Fitting a Nanobody to an Outer Membrane Usher Protein

A surface built from β-strands can set charged, polar and oily groups side by side, and a binder must cover them without stranding a polar group away from water. Such a site lay on the target, an outer membrane usher protein from Gammaproteobacteria.

Target sequence: MLIFETVQGQSAIMNIVRSDGKNIPFAADIYDEQNNIIGNVGQGGQAFVRGIEQEGNIRITWIEEGKPVSCFAHYQQNTTSEKIAQSIILNGLRCQIQ

Starting nanobody: QVKLEESGGGLVQAGGSLRLSCAASGRTFSNLVMGWFRQTPGKERELVAAILAGGSGTHYADSVKGRFTISRDNAKSTVYLQMNSLKPEDTAVYYCAADDVGTNDKYWGPGTQVTVSS

Predicted structure:
């Protein structure tokens, strides 16, 4: 049950790296804090996501050596964020393996 | 809370094909990482293939790459394993598995026998 609207589907292009320096595998799923899939990782750790807030956490999940693996990243929009059309660009997102 | 049931196993000659299905009942299928494992007597259960909840990310054991394809249909709450170019060493009980990584809940089906004759 929703008693208020979520943010109006703000879109972003996220450039994401693992904190250990390795690449996130292509097609990894990206989840918001409500466990909704909001996008997936493309080539080079770049992802198009929808429905983000001003600030929040994402979980990125892929399969590594036969097992689900996740990392977590925090994002925050700021006044210096670049934009392309209605999407903001978020650079330097570091995703911490847990 | 999630119940899994495999079907499609059986006896097939080497070089043949089978398609396994796994029907899930319960909620949240679209949030589950799904997989197929197999086990022969006296050995540990090994991962064969897995597919991410979003449907695009897949993983295969080296021994089946190029021969097996995992897919899912979230509307039918079903995951599939298409097995082509079967070899006698593919003979095993195949288990459907589900993993809710967000809650760390794991579910298994009862398994279906695949026997590949030479």
């Amino acid at each position: 049950m929703l008693i208020f609207e979520t943010v109006q589907g703000q879109s972003a292009i996220m450039n994401i790296v693992r904190s250990d320096g390795k690449n996130i595998p292509f097609a990894a799923d990206i989840y918001d804090e409500q466990n909704n899939i909001i996008g997936n990782v493309g080539q080079g750790g770049q992802a198009f996501v929808r429905g983000i807030e001003q600030e929040g956490n994402i979980r990125i999940t892929w399969i590594e050596e036969g097992k689900p693996v996740s990392c977590f990243a925090h994002y925050q929009q700021n006044t210096t964020s670049e934009k392309i059309a209605q999407s903001i660009i978020l650079n330097g997102l570091r995703c911490q393996i847990q | 809370q999630v119940k899994l049931e495999e079907s499609g196993g059986g006896l097939v000659q080497a070089g043949g094909s089978l398609r396994l299905s796994c029907a899930a009942s319960g909620r949240t299928f679209s949030n589950l990482v799904m997989g197929w494992f197999r086990q022969t007597p006296g050995k540990e259960r090994e991962l064969v293939a897995a597919i991410l909840a979003g449907g695009s990310g897949t993983h295969y054991a080296d021994s089946v790459k190029g021969r097996f394809t995992i897919s899912r249909d979230n509307a039918k709450s079903t995951v599939y394993l298409q097995m082509n170019s079967l070899k006698p060493e593919d003979t095993a009980v195949y288990y459907c598995a589900a993993d809710d990584v967000g809650t760390n809940d794991k579910y298994w089906g009862p398994g279906t026998q695949v026997t590949v004759s030479s």

All structures and changes in binding described here were computed, not measured. Residues were numbered sequentially along each chain, not by an antibody convention. Each variant was made from, and compared with, the best nanobody so far, called the reference.

The first mutation, H59K, replaced a CDR2 histidine that lay against target I63 and G66. Taken on its own, it was predicted to disfavor binding. No reliable pose emerged, but a flexible, charged lysine plausibly covered this nonpolar patch less well than a flat ring.

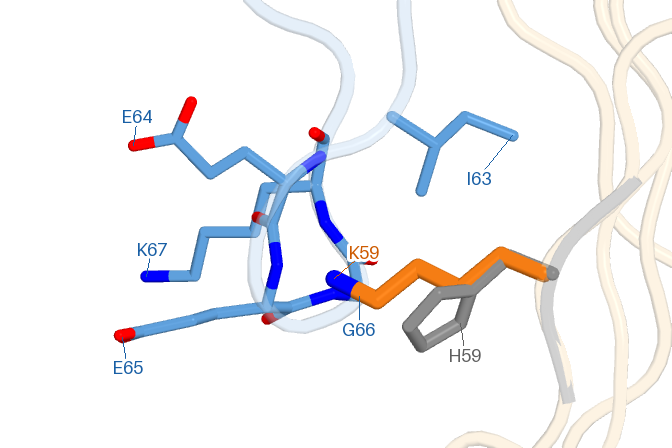
H59K is overlaid on the reference pose near target I63 and G66, with the old side chain gray, the new one orange and target residues blue. Dashes in these pictures mark polar contacts in a single prediction; the description keeps to bonds found in a majority of the models.

G54F/S56I altered CDR2, where the G54 backbone hydrogen-bonded to target D29 and S56 grazed target A27 and N40. The variant showed far poorer predicted binding. Its placement was uncertain; the added bulk may have crowded the loop, though neither mutation could be blamed alone.

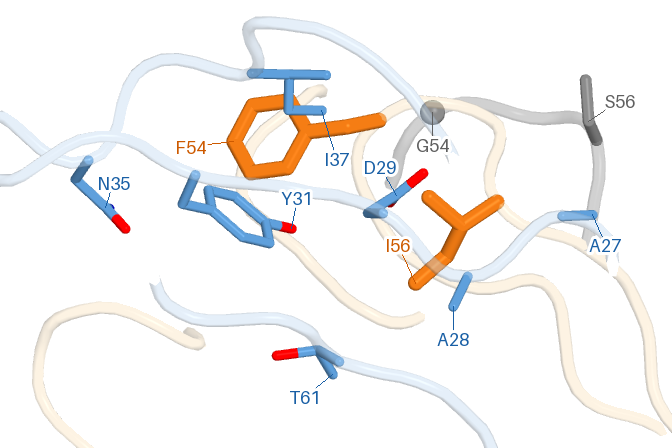
G54F/S56I is overlaid on the reference pose near target A27, D29 and I37.

L52D changed a CDR2 leucine nestled among target A28, D29, W62 and I63. In its presence, modelled binding appeared greatly diminished. No dependable pose was found. A carboxylate would probably pay heavily for leaving water here and be repelled by target D29.

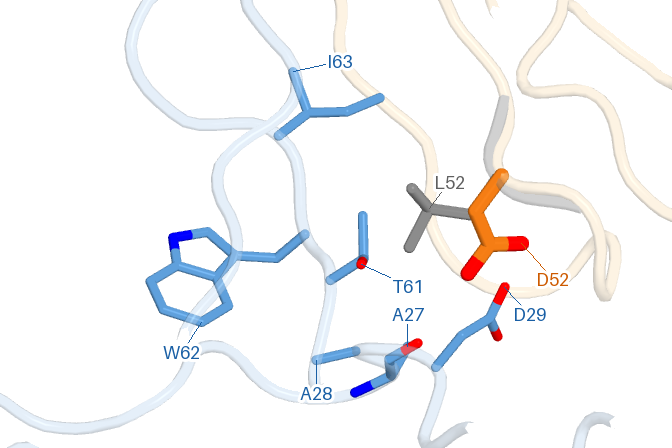
L52D is overlaid on the reference pose near target D29, W62 and I63.

G54S/G102V replaced two glycines, one bonded through its backbone to target D29, the other, in CDR3, just reaching target R59. The pair was classified as strongly affinity-enhancing in the prediction and became the reference. S54 kept the backbone bond, added hydrogen bonds to target D29 and N40, and rested on target I37, whereas V102 only brushed target N35 and R59. Elsewhere, binder V33 met target I63, binder L52 reached target T61, and binder S56 bonded to the backbone of target A27. A small hydroxyl group seemed well matched to this polar patch, but the two mutations were never separated.

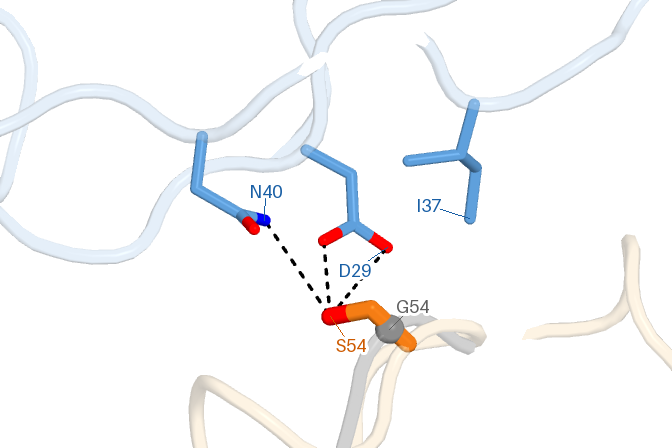
G54S is shown with target D29, I37 and N40.

A53P altered a CDR2 alanine whose backbone hydrogen-bonded to target D29. Under this mutation, the interface was expected to become much weaker. Proline merely skimmed target D29 and Y31, and the backbone bond vanished, although binder N31 gained a hydrogen bond to target N35. Proline's missing amide hydrogen and rigid ring were the likely causes.

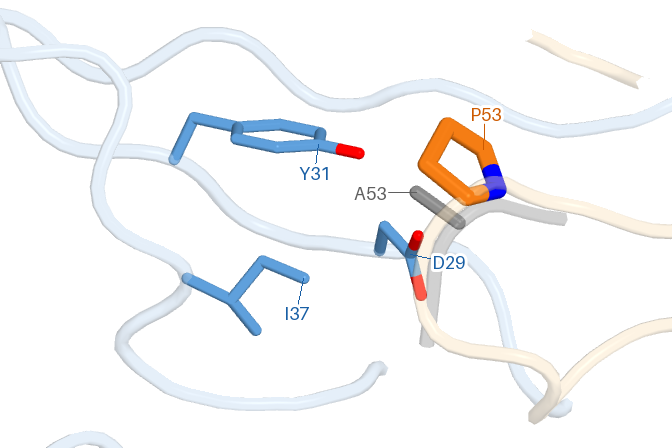
A53P is shown with target D29, Y31 and I37.

L52F/D99Q changed the leucine lying on target A28, D29, T61, W62 and I63, along with a CDR3 aspartate touching target P68. Taken together, the mutations were predicted to disfavor binding strongly. The nanobody could not be placed confidently. The ring may have been too large, but this pair could not establish that.

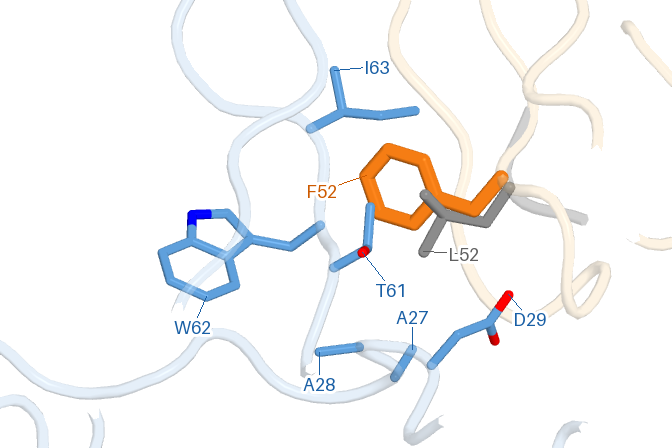
L52F, from L52F/D99Q, is overlaid on the reference pose near target T61, W62 and I63.

A53E returned to the alanine bonded to target D29. This variant showed far poorer computed binding. No clear pose resulted, but a longer, acidic side chain could have both crowded and repelled that aspartate.

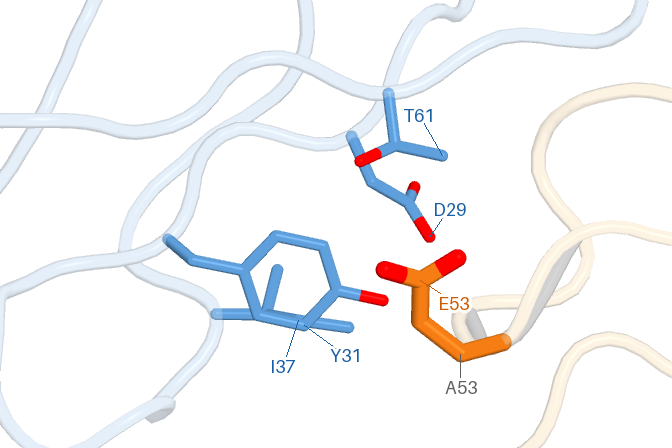
A53E is overlaid on the reference pose near target D29 and Y31.

L52N put an amide in place of the leucine spanning target A28, D29 and T61 through I63. With it present, predicted binding fell sharply. N52 hydrogen-bonded to the backbone of target A27 and still touched target D29 and I63, but the leucine's other contacts disappeared, as did a bond from binder S56 to target D29. The new polar contact apparently could not repay the lost packing.

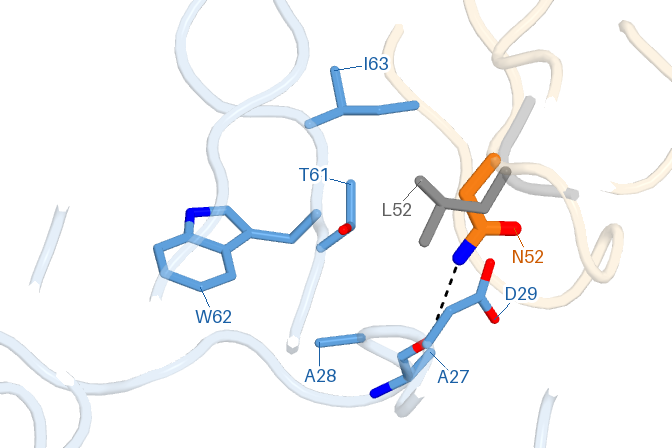
L52N is shown with target A27, D29 and I63.

D99E lengthened the acidic side chain resting on target P68. Its predicted classification was roughly affinity-neutral, and the reference stood. E99 made the same contact, suggesting room for an extra methylene but little gain from it.

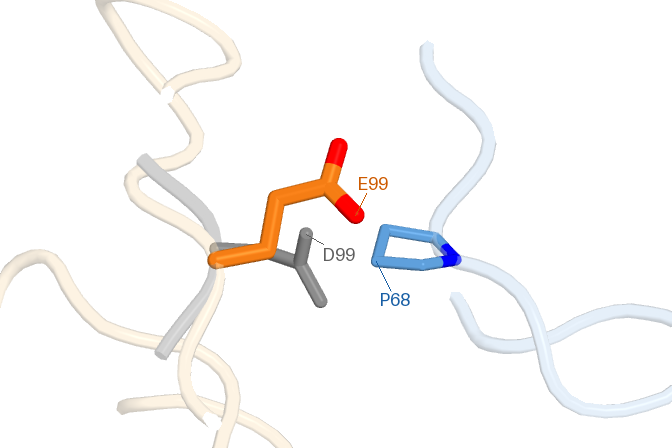
D99E is shown with target P68.

V33H replaced a CDR1 valine seated against target I63 and P68. Under V33H, a much weaker interface was predicted. The pose was unreliable, but a larger, polar ring probably suited these hydrocarbon neighbors poorly.

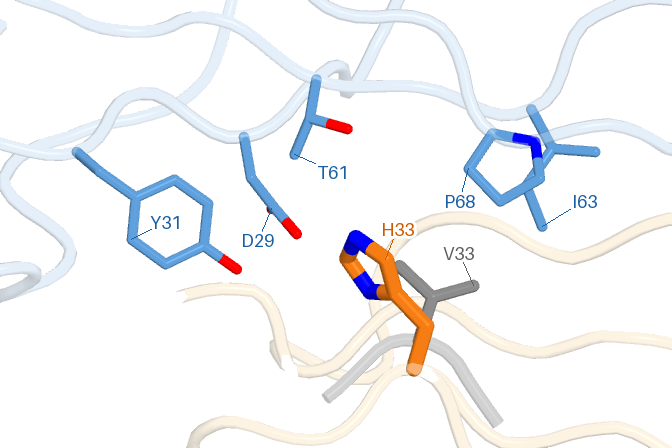
V33H is shown with target T61, I63 and P68.

L52H/S54N changed both the leucine beside target W62 and I63 and the serine bonded to target D29 and N40. Taken as a pair, they appeared in the model to disfavor binding greatly. No trustworthy pose remained. Nonpolar packing, the serine's hydrogen bonds or both may have suffered.

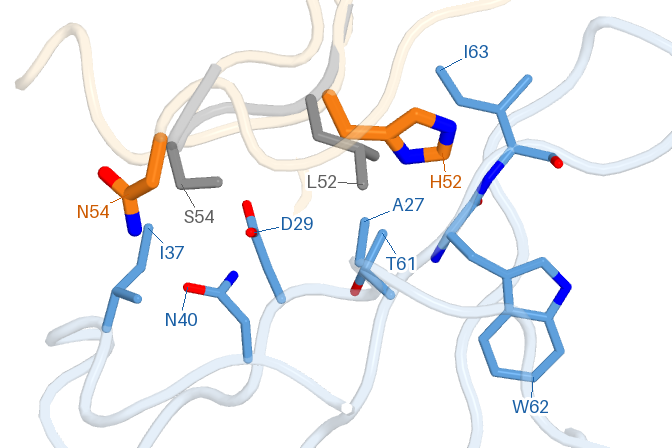
L52H/S54N is overlaid on the reference pose near target D29, N40 and W62.

N31L replaced a CDR1 asparagine in marginal contact with target Y31 and N35. The variant showed better predicted binding and became the reference. Leucine settled against both residues, probably turning a loose polar contact into useful nonpolar burial against the tyrosine ring.

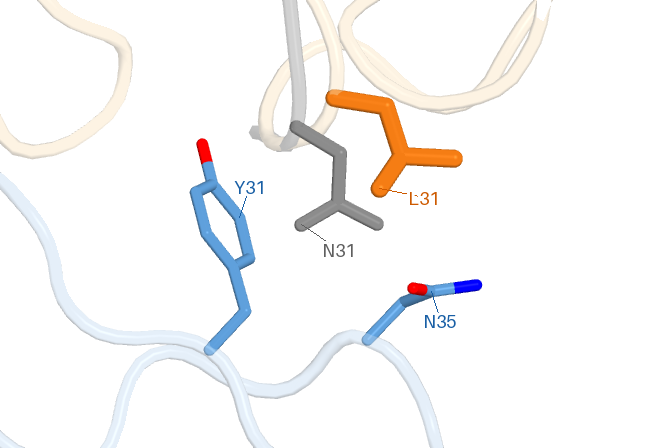
N31L is shown with target Y31 and N35.

V101Y enlarged a CDR3 valine that also leaned on target Y31. In its presence, computed binding appeared severely diminished. The new contacts could not be assigned with confidence, although the space may have been too tight for another aromatic ring.

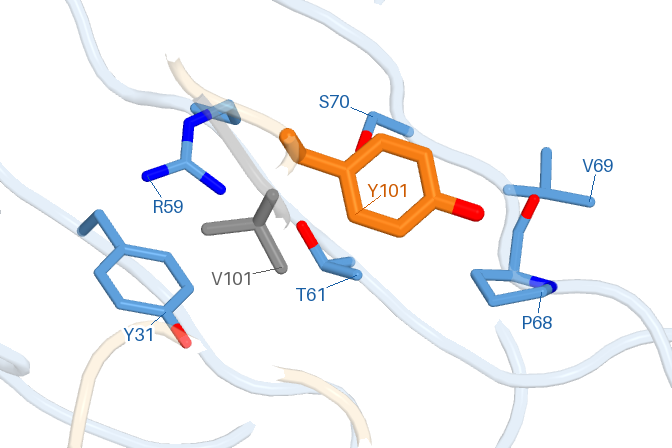
V101Y is shown with target Y31, R59, T61 and P68.

A53G removed the methyl group from the residue whose backbone bonded to target D29. The prediction classed it as affinity-enhancing, and it was carried forward. Glycine kept that bond, while new backbone hydrogen bonds joined binder S30 to target Y31 and binder V101 to target R59, against which the valine also packed. Less bulk or greater backbone freedom may have let the neighboring loops settle closer, consistent with the losses predicted for proline and glutamate.

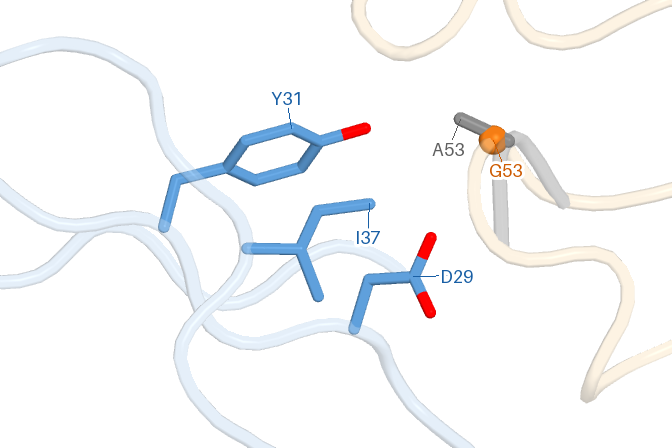
A53G is shown with target D29, Y31 and I37.

L52F, now alone, replaced the leucine contacting target A28, D29 and T61 through I63. Under this mutation, the interface was expected to weaken greatly. No convincing pose was obtained. Since charged, polar and aromatic replacements had all fared badly, the position probably required leucine's shape as well as its hydrophobicity.

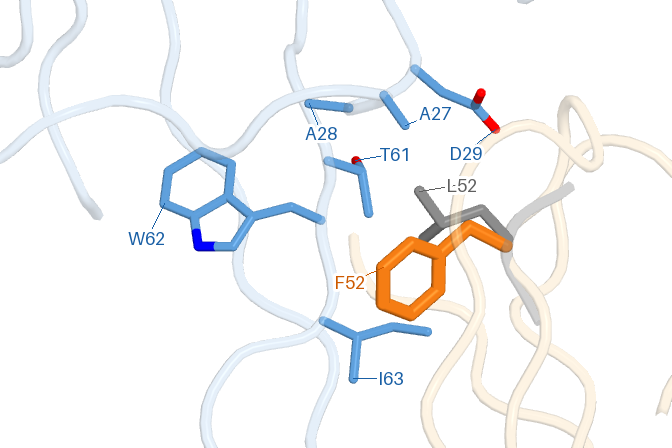
L52F is overlaid on the reference pose near target A28, D29, W62 and I63.

S56F replaced a serine hydrogen-bonded to target D29, N40 and the A27 backbone. Taken on its own, it appeared about binding-neutral in the prediction and was not retained. Phenylalanine gave up those bonds and lay against target N40, so new packing perhaps offset their loss.

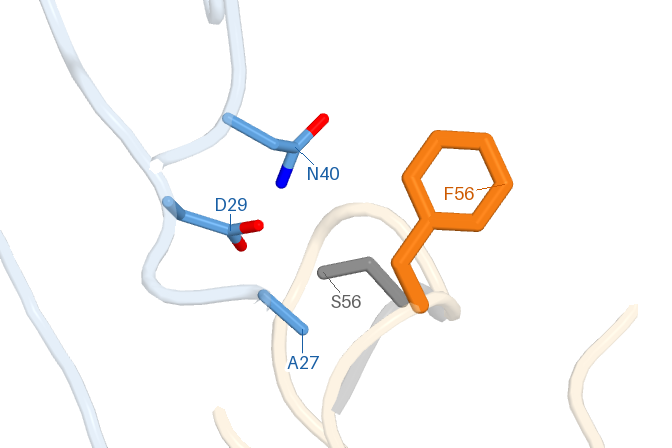
S56F is shown with target A27, D29 and N40.

The best design overall carried N31L/A53G/G54S/G102V. It had a confidently modelled interface and was predicted to bind far better than the starting nanobody.

Final sequence: QVKLEESGGGLVQAGGSLRLSCAASGRTFSLLVMGWFRQTPGKERELVAAILGSGSGTHYADSVKGRFTISRDNAKSTVYLQMNSLKPEDTAVYYCAADDVVTNDKYWGPGTQVTVSS

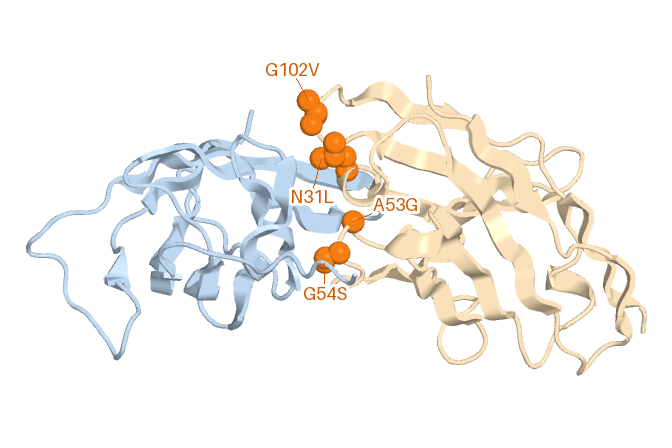
The whole final complex is shown with the target pale blue, the binder pale orange and the side chains that differ from the start as orange spheres.

The predictions favored a binder that held a compact CDR2 against target D29, with glycine at position 53 and serine at 54 both bonding to it. The serine also reached target N40, although its benefit was seen only together with V102. Around this polar center, they favored aliphatic side chains of modest size: leucine at binder position 52 against target T61 through I63, valine at 33 against target I63 and P68, leucine at 31 on target Y31, and valine at 101 among target Y31, R59 and T61. Histidine was preferred to lysine at binder position 59, whereas 56 tolerated phenylalanine and 99 tolerated glutamate. The changes to avoid were acidic residues at 52 or 53, proline at 53, a polar replacement at 52, and aromatic rings at 33, 52 or 101.